# A minibinder against the ascorbate-specific PTS system EIIA component

The binder covers a surface of the *Helcococcus* ascorbate-specific PTS system EIIA component formed by two helices and neighboring loops, where hydrophobic side chains lie among polar groups. All structures and outcomes here come from computation; none has been measured.

Target sequence: MDITKIIKKENISIIDKKLNWKEAIRLAASPLVEQGYVEKRYPEEIIKNTLEFGPYYILVEDVAFLHVRPEQGVISDQIGILLNKIPVSFSKGDKSKDVKLFITFAAECSENHLEIMQLLAEILGDEDKIKSLLDSVDENEIYNLITNF

Starting binder, 81 residues: QSEIEEAFEEILEEEEDPKTLLKKSAKLIASQNPKFGSILENSLKRSEKELKGLGRVIQALHKRKIPSERIINYLLAYFKQ

In silico complex, binder last:
Amino acid sequence: MDITKIIKKENISIIDKKLNWKEAIRLAASPLVEQGYVEKRYPEEIIKNTLEFGPYYILVEDVAFLHVRPEQGVISDQIGILLNKIPVSFSKGDKSKDVKLFITFAAECSENHLEIMQLLAEILGDEDKIKSLLDSVDENEIYNLITNF
Amino acid sequence: QSEIEEAFEEILEEEEDPKTLLKKSAKLIASQNPKFGSILENSLKRSEKELKGLGRVIQALHKRKIPSERIINYLLAYFKQ
Repeated sequence: MDITKIIKKENISIIDKKLNWKEAIRLAASPLVEQGYVEKRYPEEIIKNTLEFGPYYILVEDVAFLHVRPEQGVISDQIGILLNKIPVSFSKGDKSKDVKLFITFAAECSENHLEIMQLLAEILGDEDKIKSLLDSVDENEIYNLITNF
Repeated sequence: QSEIEEAFEEILEEEEDPKTLLKKSAKLIASQNPKFGSILENSLKRSEKELKGLGRVIQALHKRKIPSERIINYLLAYFKQ
């Protein structure tokens, strides 16, 4: 899978805003909703999964890989990125679940989901790349870091 | 939980085949709590391509030093959805 075909610079945002985790999910997913890659219910399905299963998509500190099953409102493959300079708390009293970088991905089928996860796993284990992403002030820099791993 | 995490890490270190690794992991997780019994059933219902893909994901996460607790939670959520 060519990641450059499913990520666009216009779907990368950097903000500095105090949000709760539900607000953050809705904001992170909003470009994908507005551009028709996912249905309007898509952010609410992520929230529902989080309430039912916990924030299973937080695999390392500071980073969340927001997603749901293809049946839960995915229209076509796409990635959106939201960097919030103010950490968002996902678990009261557990800062290891605080998130700044939201990578939202919609996958049309289970195979595409797993391919995207394999690509993102390369990023998760690269501490220098994660630090560069979190410190970024330029959406083009984020795009280049994500597409060159 | 530390015992399941150690056993899970042994599977990840010893088993090179992604499909076999995933099946062993699902069996281990299912054995820890009756509530997780559906994980084994769900793993058996999935295509070989999907199981191999998921095995490669957890191998990649392990290679990158993601804590086993977080990988296990990801697998639980994957099979419960």

Binder helix 4 lies along the target helix bearing L114, M117, Q118 and A121. Binder helix 5 reaches the target's F53 and the loop carrying Y56, I58 and L59. Each mutant is made from the best design so far and compared with it, and all mutations are in the binder.

## Helix 4 and its flanks

The mutant G53A/L61N is predicted to impair binding severely. In helix 4, binder L61 rests against target L59 and A121, whereas asparagine only grazes them. Binder A53 gains contact with target L114. A polar amide is probably a poor substitute in this hydrophobic spot, though the two mutations are not separated.

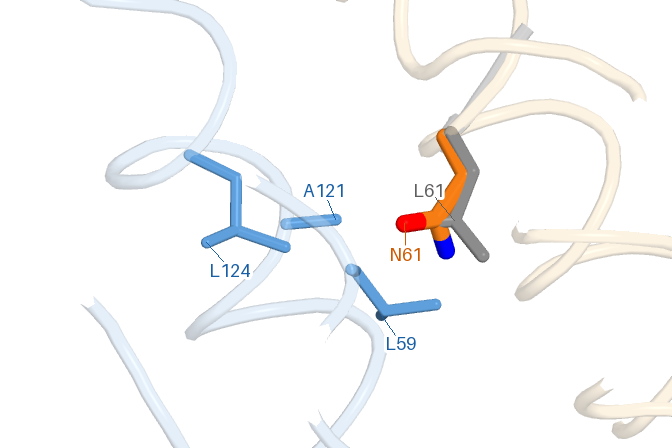
L61N near target L59, A121 and L124, with the old side chain gray, the new one orange and target residues blue. Dashes in these pictures mark polar contacts in a single prediction; the discussion ignores those that don't recur across predictions.

E50R/R56M/R70Q ranks worse. Binder R70, in helix 5, hydrogen bonds to the backbone of target I58 and S96 and to the S96 side chain; glutamine keeps only the I58 bond. Binder R50 forms a salt bridge with target E71, and M56 still meets target Q118. However, the binder shifts, and its L54 and V57 leave target L114, which may outweigh the new charge pair.

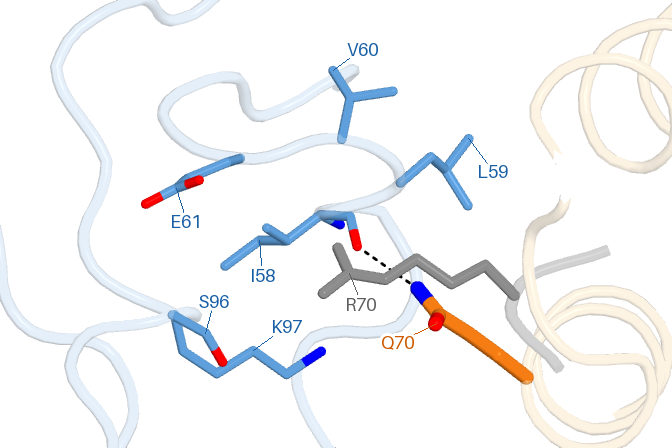
R70Q with target I58, L59, S96 and K97.

With L22A/R64A/K80R, predicted affinity is higher, and this becomes the best design so far. Binder position 22 has no steady target contact, and R80 lies against target F53 as lysine did. At the end of helix 4, R64A gives up a salt bridge to target E122. That bridge appears dispensable, but the contacts do not explain the gain.

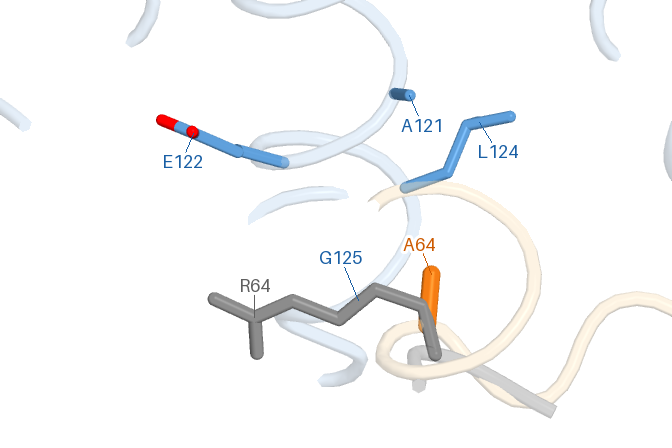
R64A beside target A121, E122, L124 and G125.

## The target loop and the adjoining helix

K49R/V57T/R70N leaves predicted affinity about the same and is not kept. Binder R49 retains the contact with target E111. Threonine, close to valine in size, replaces packing at binder position 57 with hydrogen bonds to target Q118 and the L114 backbone. Binder N70 trades arginine's bonds for one to the target L59 backbone. The new bonds may compensate for what is lost.

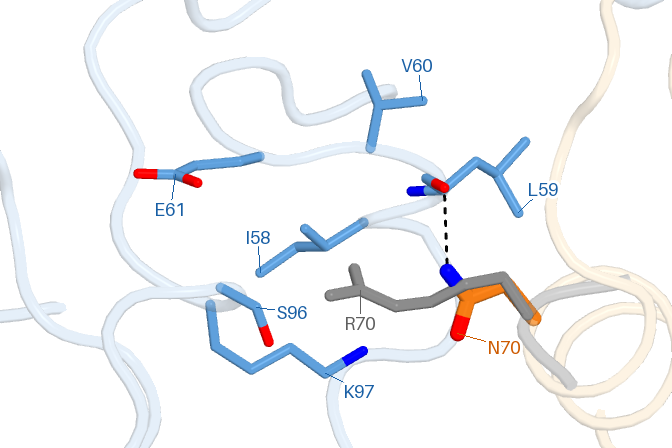
R70N with target I58, L59, S96 and K97.

The calculation strongly disfavors I66Y/Y74T/R80I. Binder loop residue I66 touches target L59 and L124, while tyrosine reaches target V60 and bonds to the A121 and G125 backbone. In helix 5, T74 loses tyrosine's contact with target M117, although I80 spreads over target N49, F53 and Y56. The binder moves and its R70 loses its hydrogen bonds, suggesting that the new contacts come at the expense of the original fit.

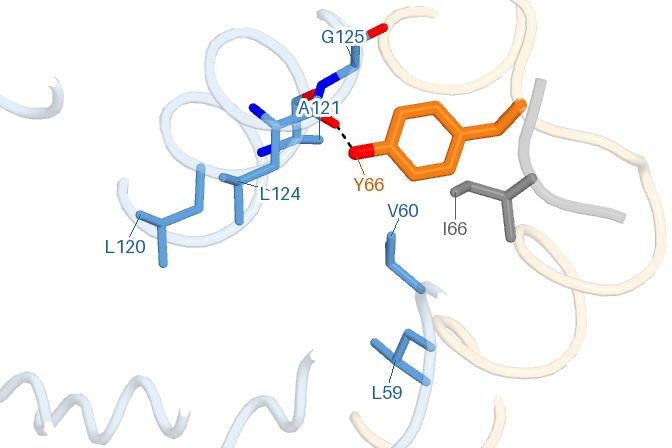
I66Y among target L59, V60, A121, L124 and G125.

K49R/A60I ranks about the same, so the best design so far stands. Binder R49 again meets target E111. Where binder A60 only brushes the target helix, isoleucine fills out against Q118, A121 and E122, but binder V57 loses target L114. Extra contact in one place may be offset nearby.

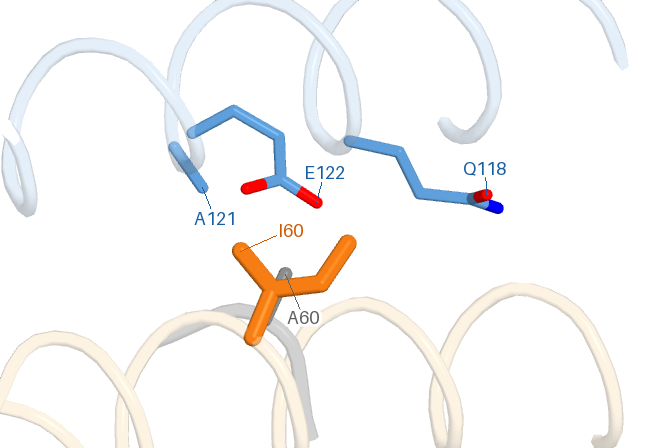
A60I against target Q118, A121 and E122.

Predicted affinity is lower for V57A/R70K/A77L. Alanine at binder position 57 scarcely reaches target L114, M117 and Q118, which valine covers. Binder K70 bonds to the backbone of target I58 and L59 but not to S96, and L77 meets the same target rings as alanine, F53 and Y56. The thinner packing at position 57 is one plausible cost.

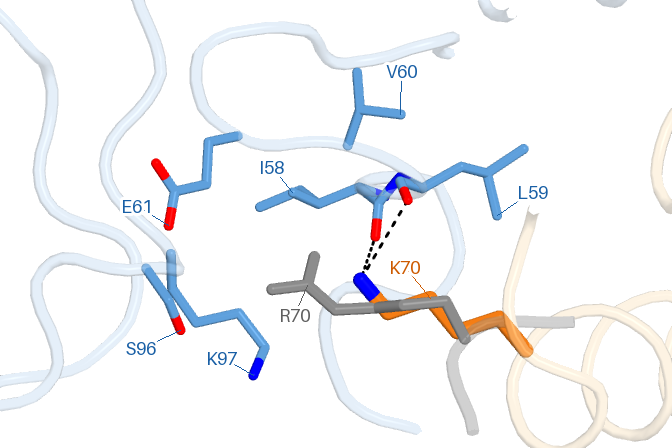
R70K with target I58, L59, S96 and K97.

## The hydrophobic contacts of helices 4 and 5

L54Y/A60S/A77I ranks far worse. Binder Y54 makes only slight contact with target L114, S60 remains marginal, and I77 still faces target F53 and Y56. Elsewhere, binder L61 loses target L59, and binder I66 loses target L124. The bulkier residues may keep the helices from seating closely.

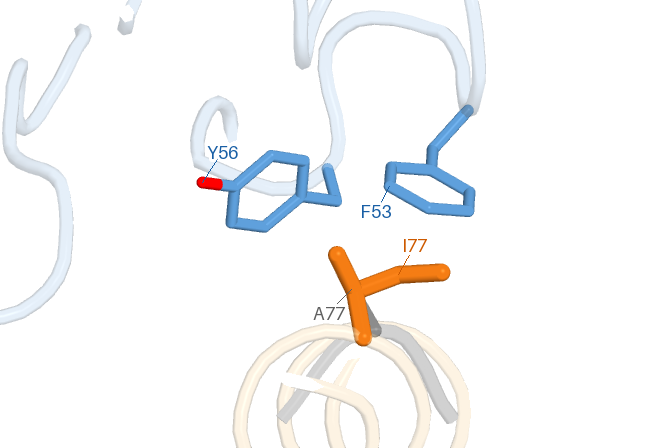
A77I beside target F53 and Y56.

For L61F/R70Q/R80W, the calculation predicts much weaker binding. Binder F61 keeps leucine's partners and adds target M117, while W80 stays against target F53. Binder Q70 bonds to target K97 in place of I58 and S96. The lost backbone bonds and the bulk of two new rings are both possible causes.

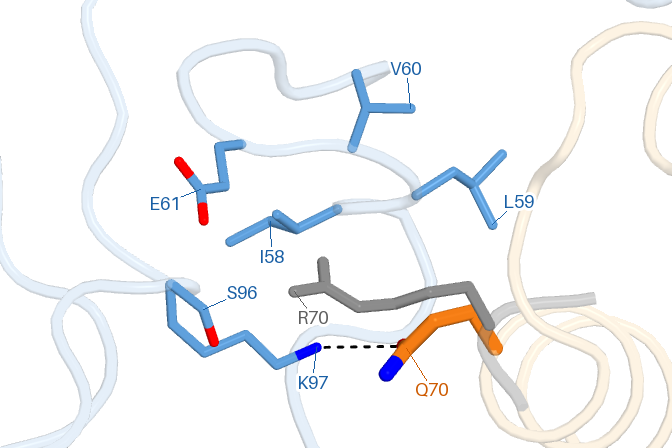
R70Q near target I58, L59, S96 and K97.

L54F/L61H is also strongly disfavored by the calculation. Binder F54 still touches target L114, but binder Y78 no longer does. Binder H61 meets target M117 and A121 while losing L59. Since asparagine, phenylalanine and histidine at position 61 all appear in much poorer mutants, leucine's shape may matter as well as its hydrophobicity.

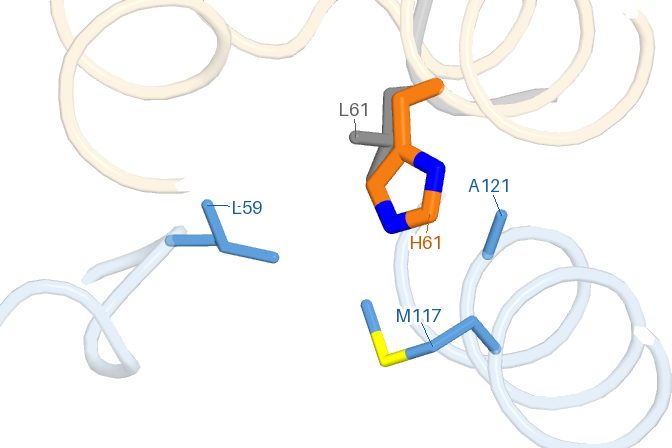
L61H with target L59, M117 and A121.

Y74A/Q81S is predicted to impair binding greatly. Alanine at binder position 74 cannot reach target M117. At the binder's C-terminus, serine retains contact with target R69 but loses glutamine's hydrogen bond to N49 and its contact with F53. Both positions probably need the reach of a longer side chain.

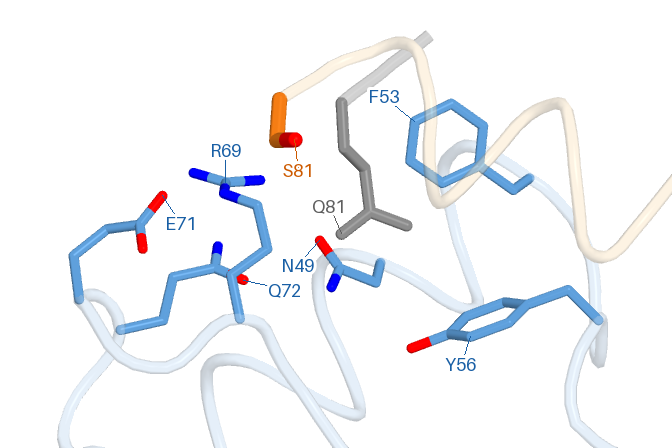
Q81S near target N49, F53 and R69.

## The rim at target F53 and the supporting scaffold

L44N/R80A is predicted to improve binding and is carried forward. Binder position 44, in helix 3, has no steady target contact, and A80 still touches target F53. Binder F36 now joins it there, and binder Y74 gains target H67, although binder V57 loses target Q118. A small residue may let the binder close around F53, but an indirect effect of L44N is also possible.

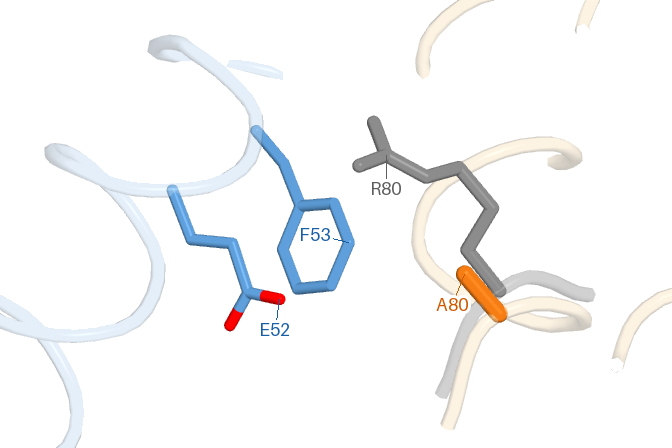
R80A beside target E52 and F53.

E5G/N33D/S38D ranks worse. None of these binder positions contacts the target steadily, yet binder Y74 loses target H67. Glycine and aspartate tend to be poor helix formers, so changes in helices 1 and 3 might unsettle the scaffold.

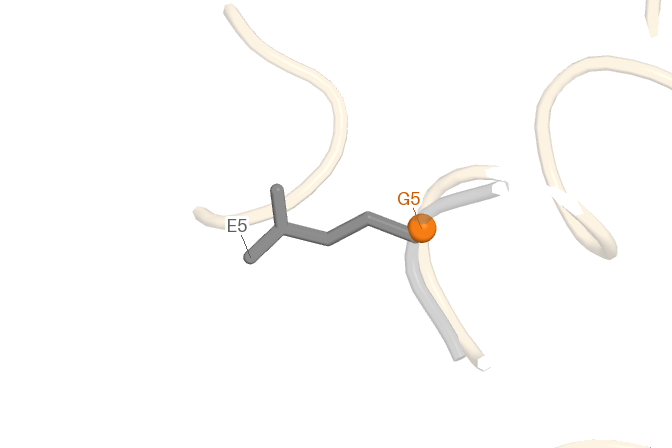
E5G, with no target residue close enough to draw.

The calculation disfavors A7R/I29M. These positions, in binder helices 1 and 2, also lie off the interface. Binder V57 regains target Q118, while binder Y74 again loses target H67. The contacts offer no direct explanation.

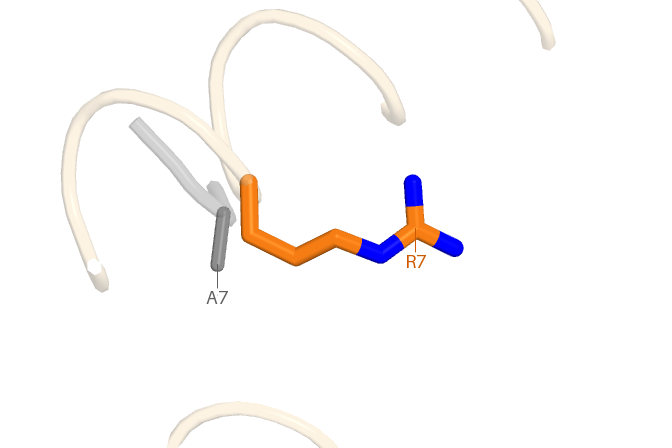
A7R, with no target residue near enough to show.

## The two ends of the interface and target L114

R46Y/A60Y/A77L has much lower predicted affinity. Replacing binder loop residue R46 removes a positive charge near target R69, and binder Y60 meets target Q118. Binder L77 adds target Y57 to its partners, but binder Y74 loses target H67, and binder R70 loses target K97. Crowding may outweigh any relief of repulsion, as every mutant that enlarges A77 ranks worse.

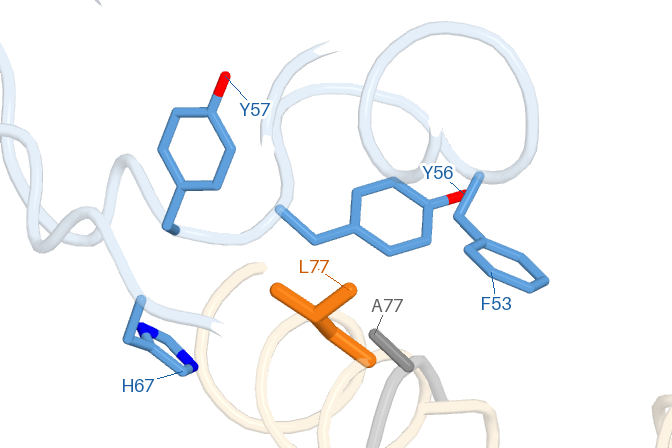
A77L with target F53, Y56, Y57 and H67.

L54Y/R70Q is predicted to weaken binding sharply. Binder Q70 makes none of arginine's hydrogen bonds and only skims target L59. Binder Y54 touches target L114 while binder Y78 loses it, as happened with F54. Both mutations plausibly contribute, despite new hydrogen bonds from binder E50 to target S110 and from binder Y74 to target H67.

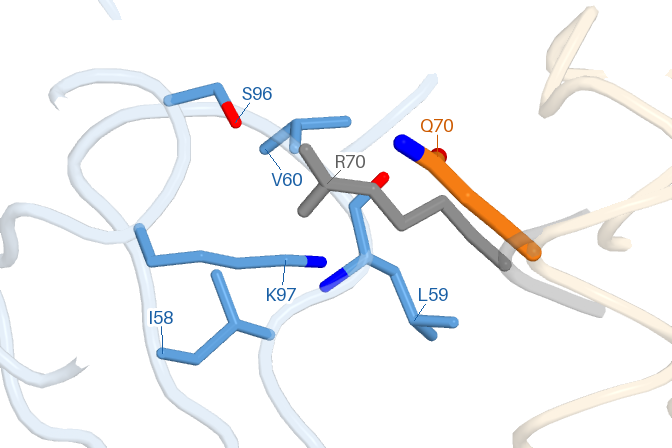
R70Q with target I58, L59, S96 and K97.

## What this target asks of a binder

The best design overall carries L22A, L44N, R64A and K80A. It ranks far better than the start, and its interface is predicted with confidence.

Final sequence: QSEIEEAFEEILEEEEDPKTLAKKSAKLIASQNPKFGSILENSNKRSEKELKGLGRVIQALHKAKIPSERIINYLLAYFAQ

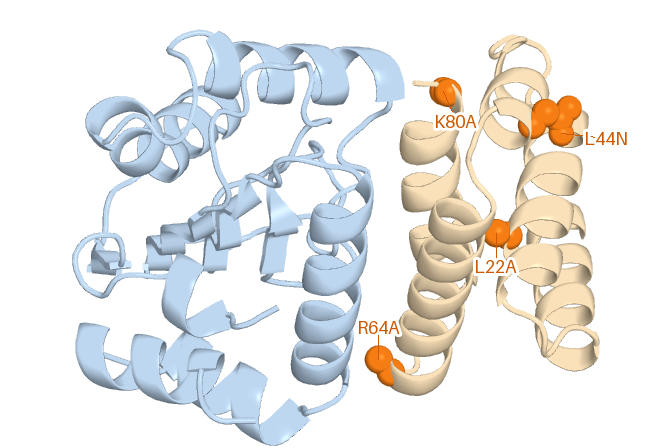
The final complex, with the target pale blue, the binder pale orange and side chains that differ from the start as orange spheres.

The predictions favor medium-sized aliphatic side chains along binder helix 4: L54 against target L114, V57 against target L114 and M117, and L61 against target L59 and A121. Binder I66 extends this strip to target L124. Threonine appears tolerable at position 57, whereas alanine there and rings at 54 or 61 occur only in poorer mutants.

On helix 5, the calculation favors R70 for hydrogen bonding to target I58 and S96. Asparagine may substitute, but glutamine and lysine appear only in disfavored mutants. Binder Y74 spans target H67, H113 and M117, binder Y78 helps cover target L114, and binder Q81 reaches target N49.

Against target F53, the favored design has alanine at binder positions 77 and 80, and it needs no salt bridge from position 64. The predictions argue against enlarging position 77, placing bulky hydrophobic residues at 80, shortening Y74 and Q81 together, or assuming that scaffold mutations are harmless. Because the mutations come in groups, these preferences remain inferences about individual positions.